An arginine near the start of a helix stands out in this binding site, with a loop of prolines and glycines just before it and a patch of leucines nearby. It belongs to our target, a thioredoxin family protein from Sulfuricella sp., and the binder is a 126-residue nanobody.

Target sequence: MPFHLQVISQQPPGGRCTLYARYAAELSSCFGAALDIVYTDCRDAHGAGFPSLLLNGMALQPGDGVILSPHDLVTALAGFNPAPDLLQRLQTIEDKLLQEA

Starting nanobody: DVQLVESGGGLVQAGGSLRVSCAASGRTLSRFAMGWFRQAPGKEREFVAAINWIGDRTYYADSVKGRFTISRDSAKNTVYLQMNSLKPEDTAVYYCAADYLSLLNPSTPEEYYDYWGQGTQVTVSS

Structure prediction before any mutation:
């Protein structure tokens, strides 16, 4: 099932930009989806600037208004028949980044 | 979204102490790194201190090491900067800043911080 992911990121990336790039890489691997990373100096979270994660050109919106969660991502991708372990894979990514911080 | 409000600034004599606070409204800061920056008149804003999301790693500018202590209280959703042995050159507006997991680089530049407070004035008289 083809879809396109785009991460809009600051260069060098901060915390949410790093998180979204790691989520997007995992999602690209799990679904075989195309992934692009676009760098900008425009701060416009979950919109036209950084940090944003776009699904087919539409910026995903975090449920808490701040940080996309694994649950937000699974919800957004429900129509693409995600594997049962997708949520756990995404939670592992966040946990690893928290350990590095 | 996330709003940061600094408080506790004021006028203090050299050699004195002051604690400034940064409270977040709306969302907890539990997964955020926090930083303090300051800007004196006519100067560029400079890094003062940072603390990671757990609170077990802290970083300080050389000019404040041994005198300033950053800490956090997750129960109060607040970050503190305890400033001891204050000098006239510490006079500045102090800004609180937050970013999700930003202490991946201990010397995190100010451009990584997404959320900023409006600042609190600290004035140290001789």
């Amino acid at each position: 099932m083809p879809f396109h992911l785009q991460v809009i990121s600051q260069q060098p990336p901060g915390g949410r930009c790093t998180l979204y790039a790691r989520y997007a890489a995992e999602l690209s691997s799990c679904f075989g989806a195309a992934l692009d990373i676009v760098y900008t100096d425009c701060r416009d979270a979950h919109g036209a600037g950084f940090p944003s994660l776009l699904l087919n050109g539409m910026a995903l919106q975090p449920g808490d208004g701040v940080i996309l969660s694994p649950h937000d991502l699974v919800t957004a991708l429900a129509g693409f028949n995600p594997a049962p372990d997708l949520l756990q894979r995404l939670q592992t990514i966040e946990d690893k980044l928290l350990q590095e911080a | 979204d996330v709003q940061l409000v600094e408080s506790g600034g004021g006028l203090v004599q050299a050699g004195g102490s002051l604690r400034v606070s940064c409270a977040a409204s709306g969302r907890t800061l539990s997964r955020f790194a926090m930083g303090w920056f300051r800007q004196a008149p006519g100067k560029e804003r400079e890094f003062v201190a940072a603390i990671n999301w757990i609170g077990d790693r802290t970083y300080y500018a050389d000019s404040v090491k041994g005198r300033f202590t950053i800490s956090r209280d997750s129960a109060k959703n607040t970050v503190y900067l305890q400033m001891n042995s204050l000098k006239p050159e510490d006079t500045a507006v102090y800004y609180c800043a937050a970013d999700y997991l930003s202490l991946l680089n201990p010397s995190t530049p100010e451009e990584y911080y997404d959320y900023w407070g409006q600042g609190t004035q600290v004035t140290v008289s001789s």

Every structure and outcome here comes from computation, not measurement. Numbering is sequential along each chain, with no antibody scheme applied.

That arginine is Arg16. At the start, the nanobody's CDR3 loop meets it with Tyr100, Asp114 and Tyr115, while CDR1 and CDR2 help cover the target's last helix around Leu98. Each step mutates the parent sequence, meaning the best design so far. Mutated residues are always the binder's, and the partners they touch are the target's.

We begin with E110S in CDR3, where Glu110 has no steady contact with the target. The variant is predicted to bind about as well as the parent sequence. Ser110 finds no partner either, so the lost charge seems to matter little.

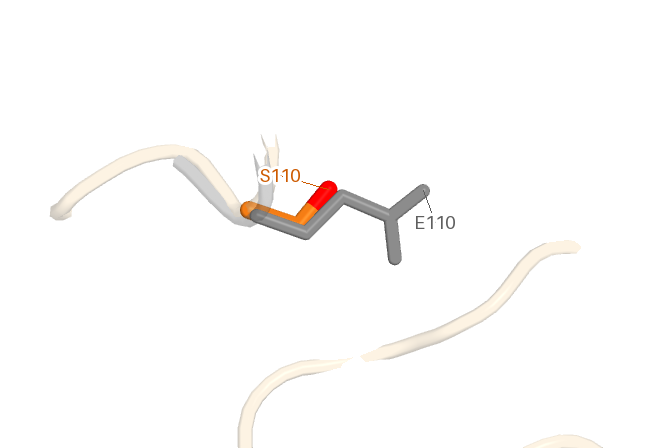
E110S, with no target residue close enough to draw; close-ups show the old side chain in gray, the new in orange and target residues in blue. Throughout, dashed lines are the polar contacts of just the one model drawn; the text follows the consensus of the predictions, so the two can differ.

R27K changes a CDR1 arginine that lies against Asp64 and Val66 and forms a salt bridge with the former. The computed verdict on binding is steady. Lys27 touches both residues and trades the bridge for a hydrogen bond to the Asp64 backbone, suggesting that the bridge is dispensable.

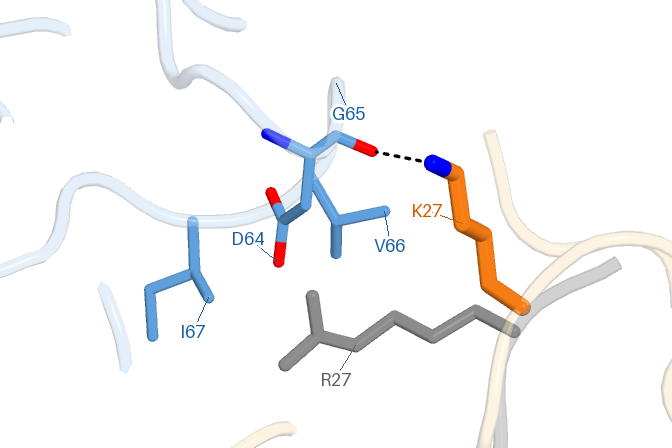
R27K beside the target's Asp64 and Val66.

Y112F removes the hydroxyl from a CDR3 tyrosine resting on Gln10 and Pro12. Predicted binding strength persists. Phe112 keeps both contacts, so the hydroxyl probably adds little.

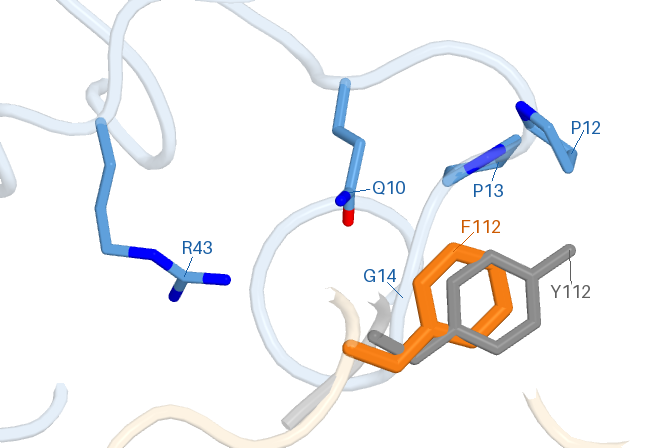
Y112F with the target's Gln10 and Pro12.

L104F enlarges a CDR3 leucine that touches Glu100 and Ala101 at the end of the target chain. The modelled affinity holds steady. Phe104 meets Pro13 instead, and the binder's Leu103 picks up Leu97, apparently an even exchange.

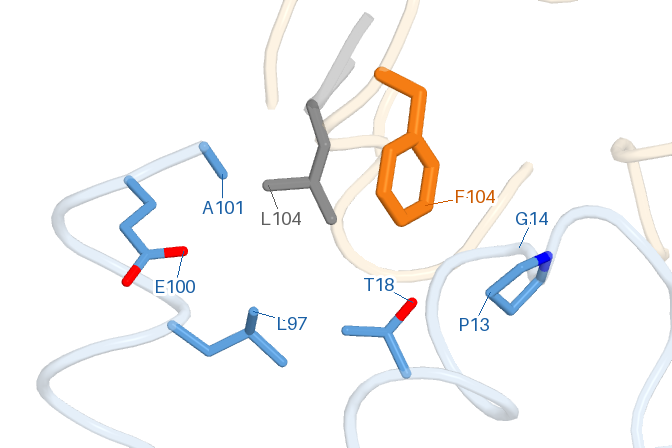
L104F among the target's Pro13, Glu100 and Ala101.

Y113W+Y115M alters two CDR3 tyrosines: Tyr113 only grazes Arg43, while Tyr115 hydrogen bonds to Arg16 and leans on Val66. The variant is predicted to bind better and becomes the parent sequence. Trp113 hydrogen bonds to Arg43 through its backbone, and Met115 lies against Arg16. The binder's Asp1 and Phe32 also reach Arg16, by a salt bridge and by packing, though its Arg27 loses the bridge to Asp64. A closer fit around Arg16 may explain the gain, but neither mutation can take sole credit.

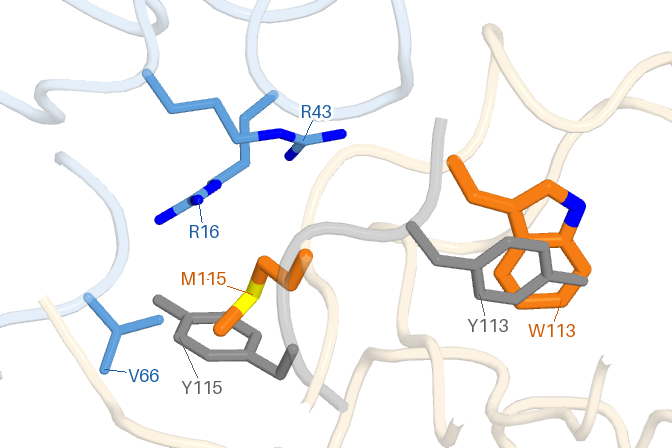
Y113W+Y115M with the target's Arg16, Arg43 and Val66.

L101Y replaces a CDR3 leucine nestled against Leu97, Leu98 and Ala101. The model makes this variant a weaker binder. Tyr101 keeps Leu97 and reaches Gly15 but leaves the other two, perhaps giving up nonpolar packing without enough in return.

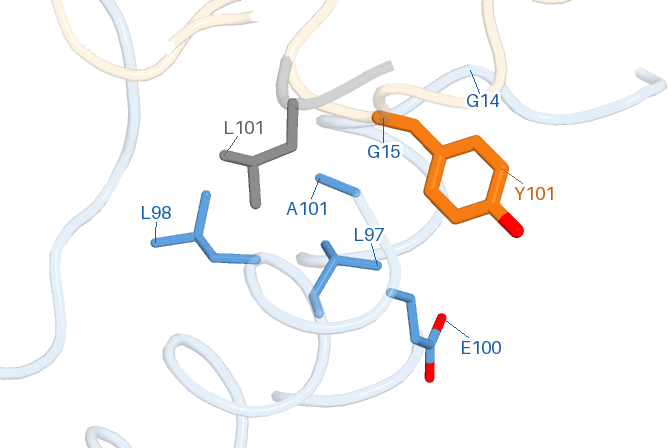
L101Y near the target's Gly15, Leu97 and Leu98.

R27A+Y100V shortens two side chains. Arg27 now touches Val66 and the Asp64 backbone, while Tyr100 spans Gly15, Arg16, Leu19, Ile67 and Leu97 and hydrogen bonds to Glu94. Predicted binding worsens sharply, and the model cannot place the nanobody reliably. Valine is plausibly too small for the tyrosine's space, though the loss of Arg27 may contribute.

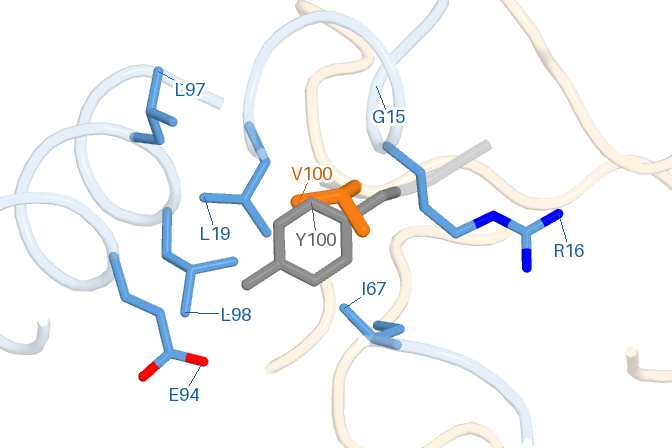
The Y100V part of R27A+Y100V, with the target's Arg16, Leu19, Ile67 and Glu94.

L103G+W113Y strips CDR3's Leu103, which has no steady partner, and restores tyrosine in place of Trp113, whose backbone bonds to Arg43. Computed binding strength stays about the same. Gly103 has no partner either, and Tyr113 only brushes Gln10 and Arg43. This hints that Met115 matters more in the earlier pair, although the glycine clouds the comparison.

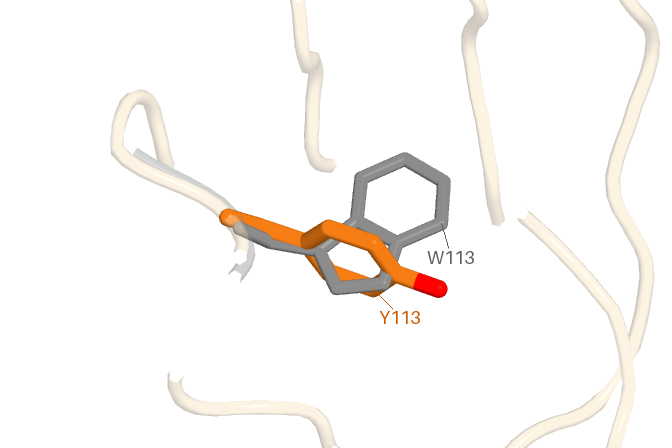
The W113Y part of L103G+W113Y, with no target residue near enough to draw.

Y112R puts a long, charged side chain where the tyrosine now touches only Pro12. The predicted affinity improves, and the mutation joins the parent sequence. Arg112 keeps Pro12 and adds a hydrogen bond to the Pro13 backbone. A flexible side chain may suit this loop better than a stiff ring.

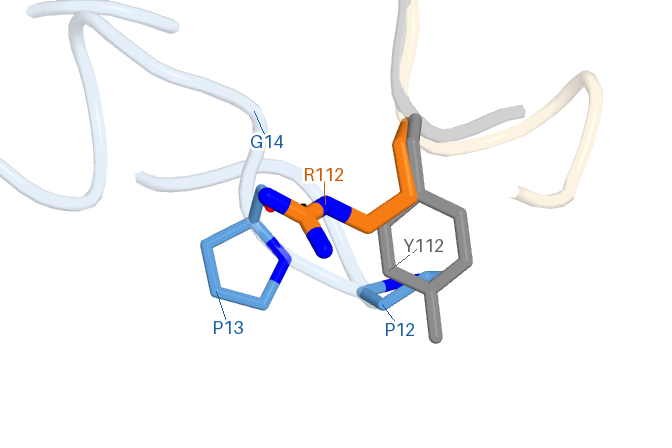
Y112R beside the target's Pro12, Pro13 and Gly14.

D114E adds one carbon to a CDR3 aspartate that forms a salt bridge with Arg16 and bonds to Arg43 through its own backbone. The variant is expected to bind better and is carried forward. Glu114 keeps both interactions, hydrogen bonds to the backbones of Gly14, Arg16 and Cys17, and packs against those three and Phe50. The first turn of a helix has unpaired backbone NH groups that welcome a negative charge, and the extra length probably brings the carboxylate within reach.

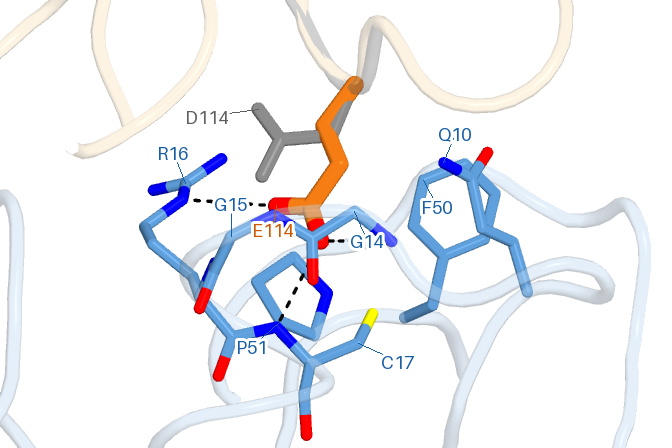
D114E with the target's Gly14, Arg16, Cys17 and Phe50.

D99T changes another CDR3 aspartate, which touches Gly14 and hydrogen bonds to the Gly15 backbone. This variant is predicted to be a far weaker binder. Thr99 scarcely reaches Gly15, and neighboring contacts go too: the binder's Glu114 loses its bond to Gly14, and its Tyr100 leaves Leu97. Asp99 likely both caps the helix and helps position CDR3.

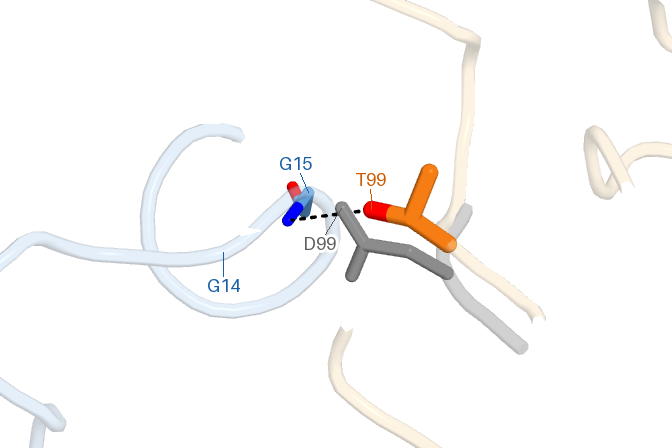
D99T next to the target's Gly14 and Gly15.

L103H swaps a leucine that now rests on Ala101 for a more polar ring. The modelled verdict is no real change in binding. His103 merely skims the target's Glu100, so the leucine's contact seems to be worth little.

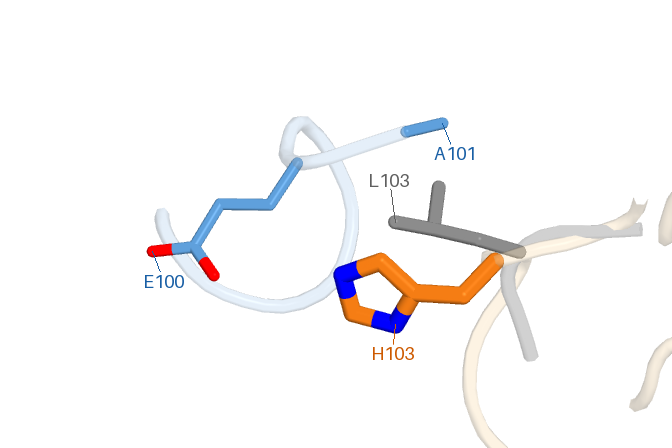
L103H near the target's Glu100 and Ala101.

L101W+R112V changes the leucine on Leu97, Leu98 and Ala101, along with the arginine on Gln10, Pro12 and Pro13. Predicted binding strength is maintained. Trp101 lies across Gly14, Gly15, Thr18 and Leu97 and hydrogen bonds to Glu100, while Val112 keeps Gln10 and Pro12. Bulk alone therefore seems not to be tyrosine's problem at 101. Tryptophan's new contacts may repay its losses, though the two mutations could also offset each other.

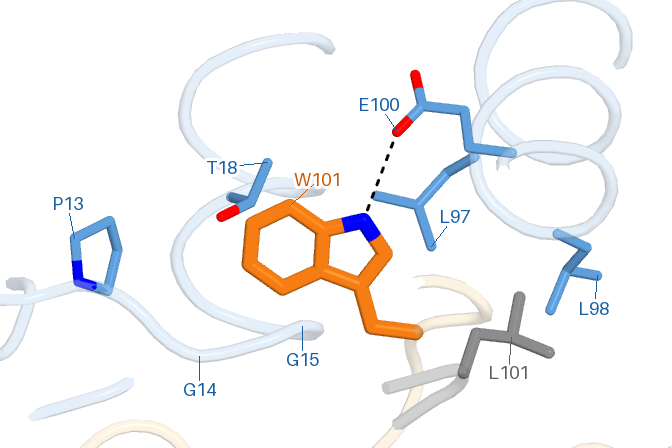
The L101W part of L101W+R112V, with the target's Gly15, Thr18, Leu97 and Glu100.

R27D+Y100K reverses the charge beside Asp64 and Val66 and replaces the tyrosine that reaches from Arg16 to Glu94. The computed affinity declines steeply, and no trustworthy complex emerges. Asp27 could be repelled by Asp64, and Lys100 would bring a positive charge next to Arg16 and a nonpolar patch. Either or both may be responsible.

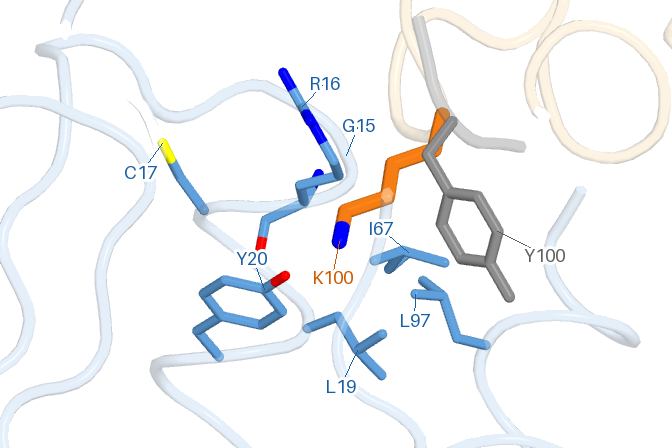
The Y100K part of R27D+Y100K, laid onto the parent sequence's pose near the target's Arg16, Leu19 and Ile67.

Y100M changes that tyrosine alone, with its broad packing and its hydrogen bond to Glu94. The variant is predicted to bind worse. Met100 keeps all the packing partners and adds Leu98, but the hydrogen bond disappears, as does the salt bridge from the binder's Arg31 to Glu94. Nonpolar bulk seems insufficient here without the ring and its hydroxyl.

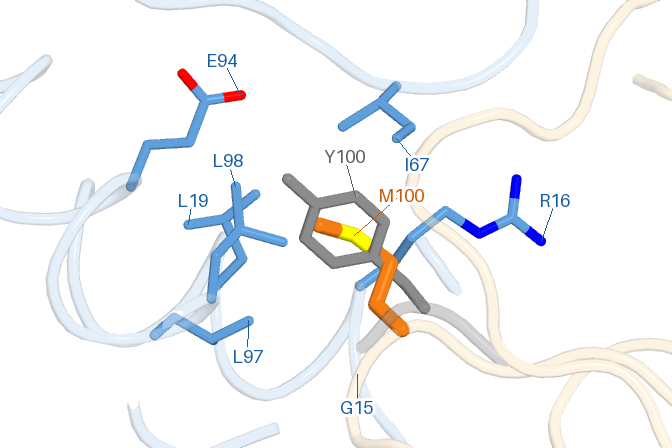
Y100M among the target's Arg16, Leu19, Ile67 and Glu94.

L103T puts a small polar residue in place of the leucine on Ala101. In the model, this variant is an equally effective binder. Thr103 has only glancing contact with Glu100 and Ala101, which fits a tolerant position at the rim.

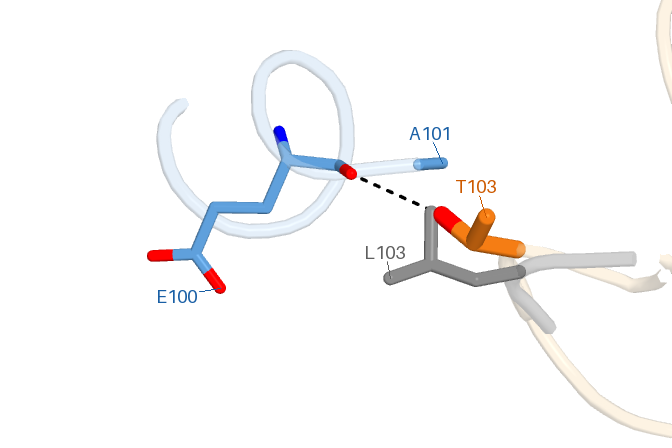
L103T beside the target's Glu100 and Ala101.

L101Y+E114R replaces both the leucine on the target's last helix and the glutamate bound around Arg16. Predicted binding is much worse, with no dependable pose to inspect. L101Y already carries a cost alone, and Arg114 would face Arg16 and the backbone NH groups with a positive charge, which probably adds to it.

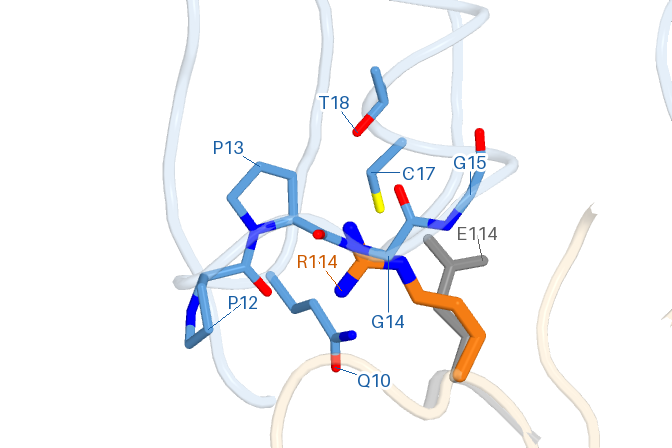
The E114R part of L101Y+E114R, laid onto the parent sequence's pose near the target's Gly14, Gly15 and Cys17.

R112Q removes the charge from the arginine that touches Pro12, bonds to the Pro13 backbone and meets Gln10 through its own backbone. The expected strength of binding persists. Gln112 reproduces all three interactions, so the charge appears unnecessary.

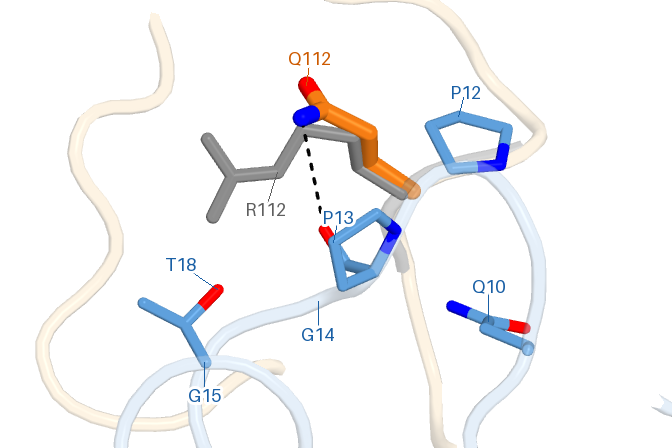
R112Q with the target's Gln10, Pro12 and Pro13.

R112K keeps the charge but changes the tip of that same arginine on the Gln10 to Pro13 loop. The predicted affinity holds steady. Lys112 retains Gln10 and Pro12 but drops the bond to Pro13, so that bond alone is unlikely to explain arginine's advantage over tyrosine.

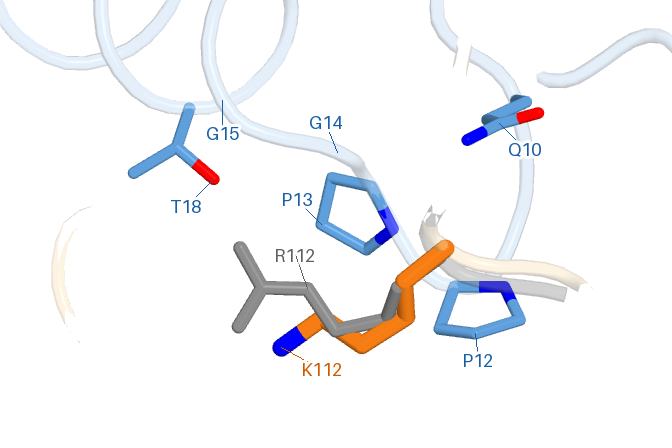
R112K with the target's Gln10, Pro12 and Pro13.

The best design overall carries Y112R+Y113W+D114E+Y115M. It is predicted to bind far better than the starting nanobody, with a confidently modelled interface.

Final sequence: DVQLVESGGGLVQAGGSLRVSCAASGRTLSRFAMGWFRQAPGKEREFVAAINWIGDRTYYADSVKGRFTISRDSAKNTVYLQMNSLKPEDTAVYYCAADYLSLLNPSTPEERWEMWGQGTQVTVSS

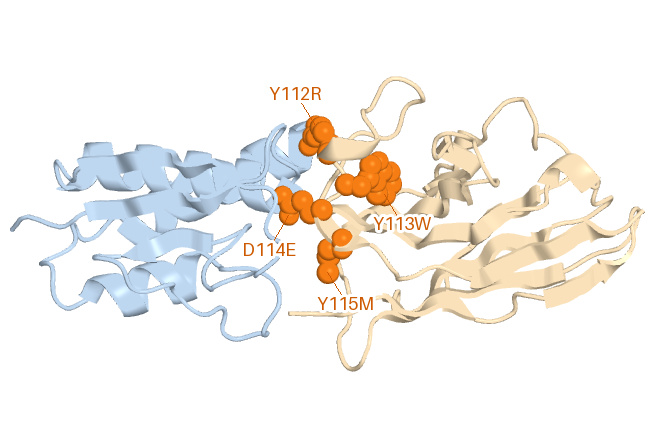
The final complex, with the target in pale blue, the binder in pale orange and side chains that differ from the start as orange spheres.

So what does this target want? Above all, the predictions favor acidic side chains at the start of the helix bearing its Arg16. Binder position 99 prefers aspartate to threonine beside Gly15, and position 114 prefers glutamate, long enough to reach the backbone while pairing with Arg16. They also favor tyrosine at binder position 100, packing against Leu19, Ile67 and Leu97 while bonding to Glu94. Leucine at 101 suits the target's Leu97 and Leu98, with tryptophan a possible alternative.

At binder position 112, arginine is favored over tyrosine, and glutamine or lysine serves equally well, so a flexible side chain seems the safest choice. Met115, introduced together with Trp113, is worth keeping against Arg16. Positions 103, 104 and 110 accept the changes tried, and 27 accepts lysine.

The predictions argue against threonine at 99, methionine at 100 and tyrosine at 101. On the less direct evidence of paired mutations, they also discourage a small or positive residue at 100, a positive one at 114, and alanine or aspartate at 27.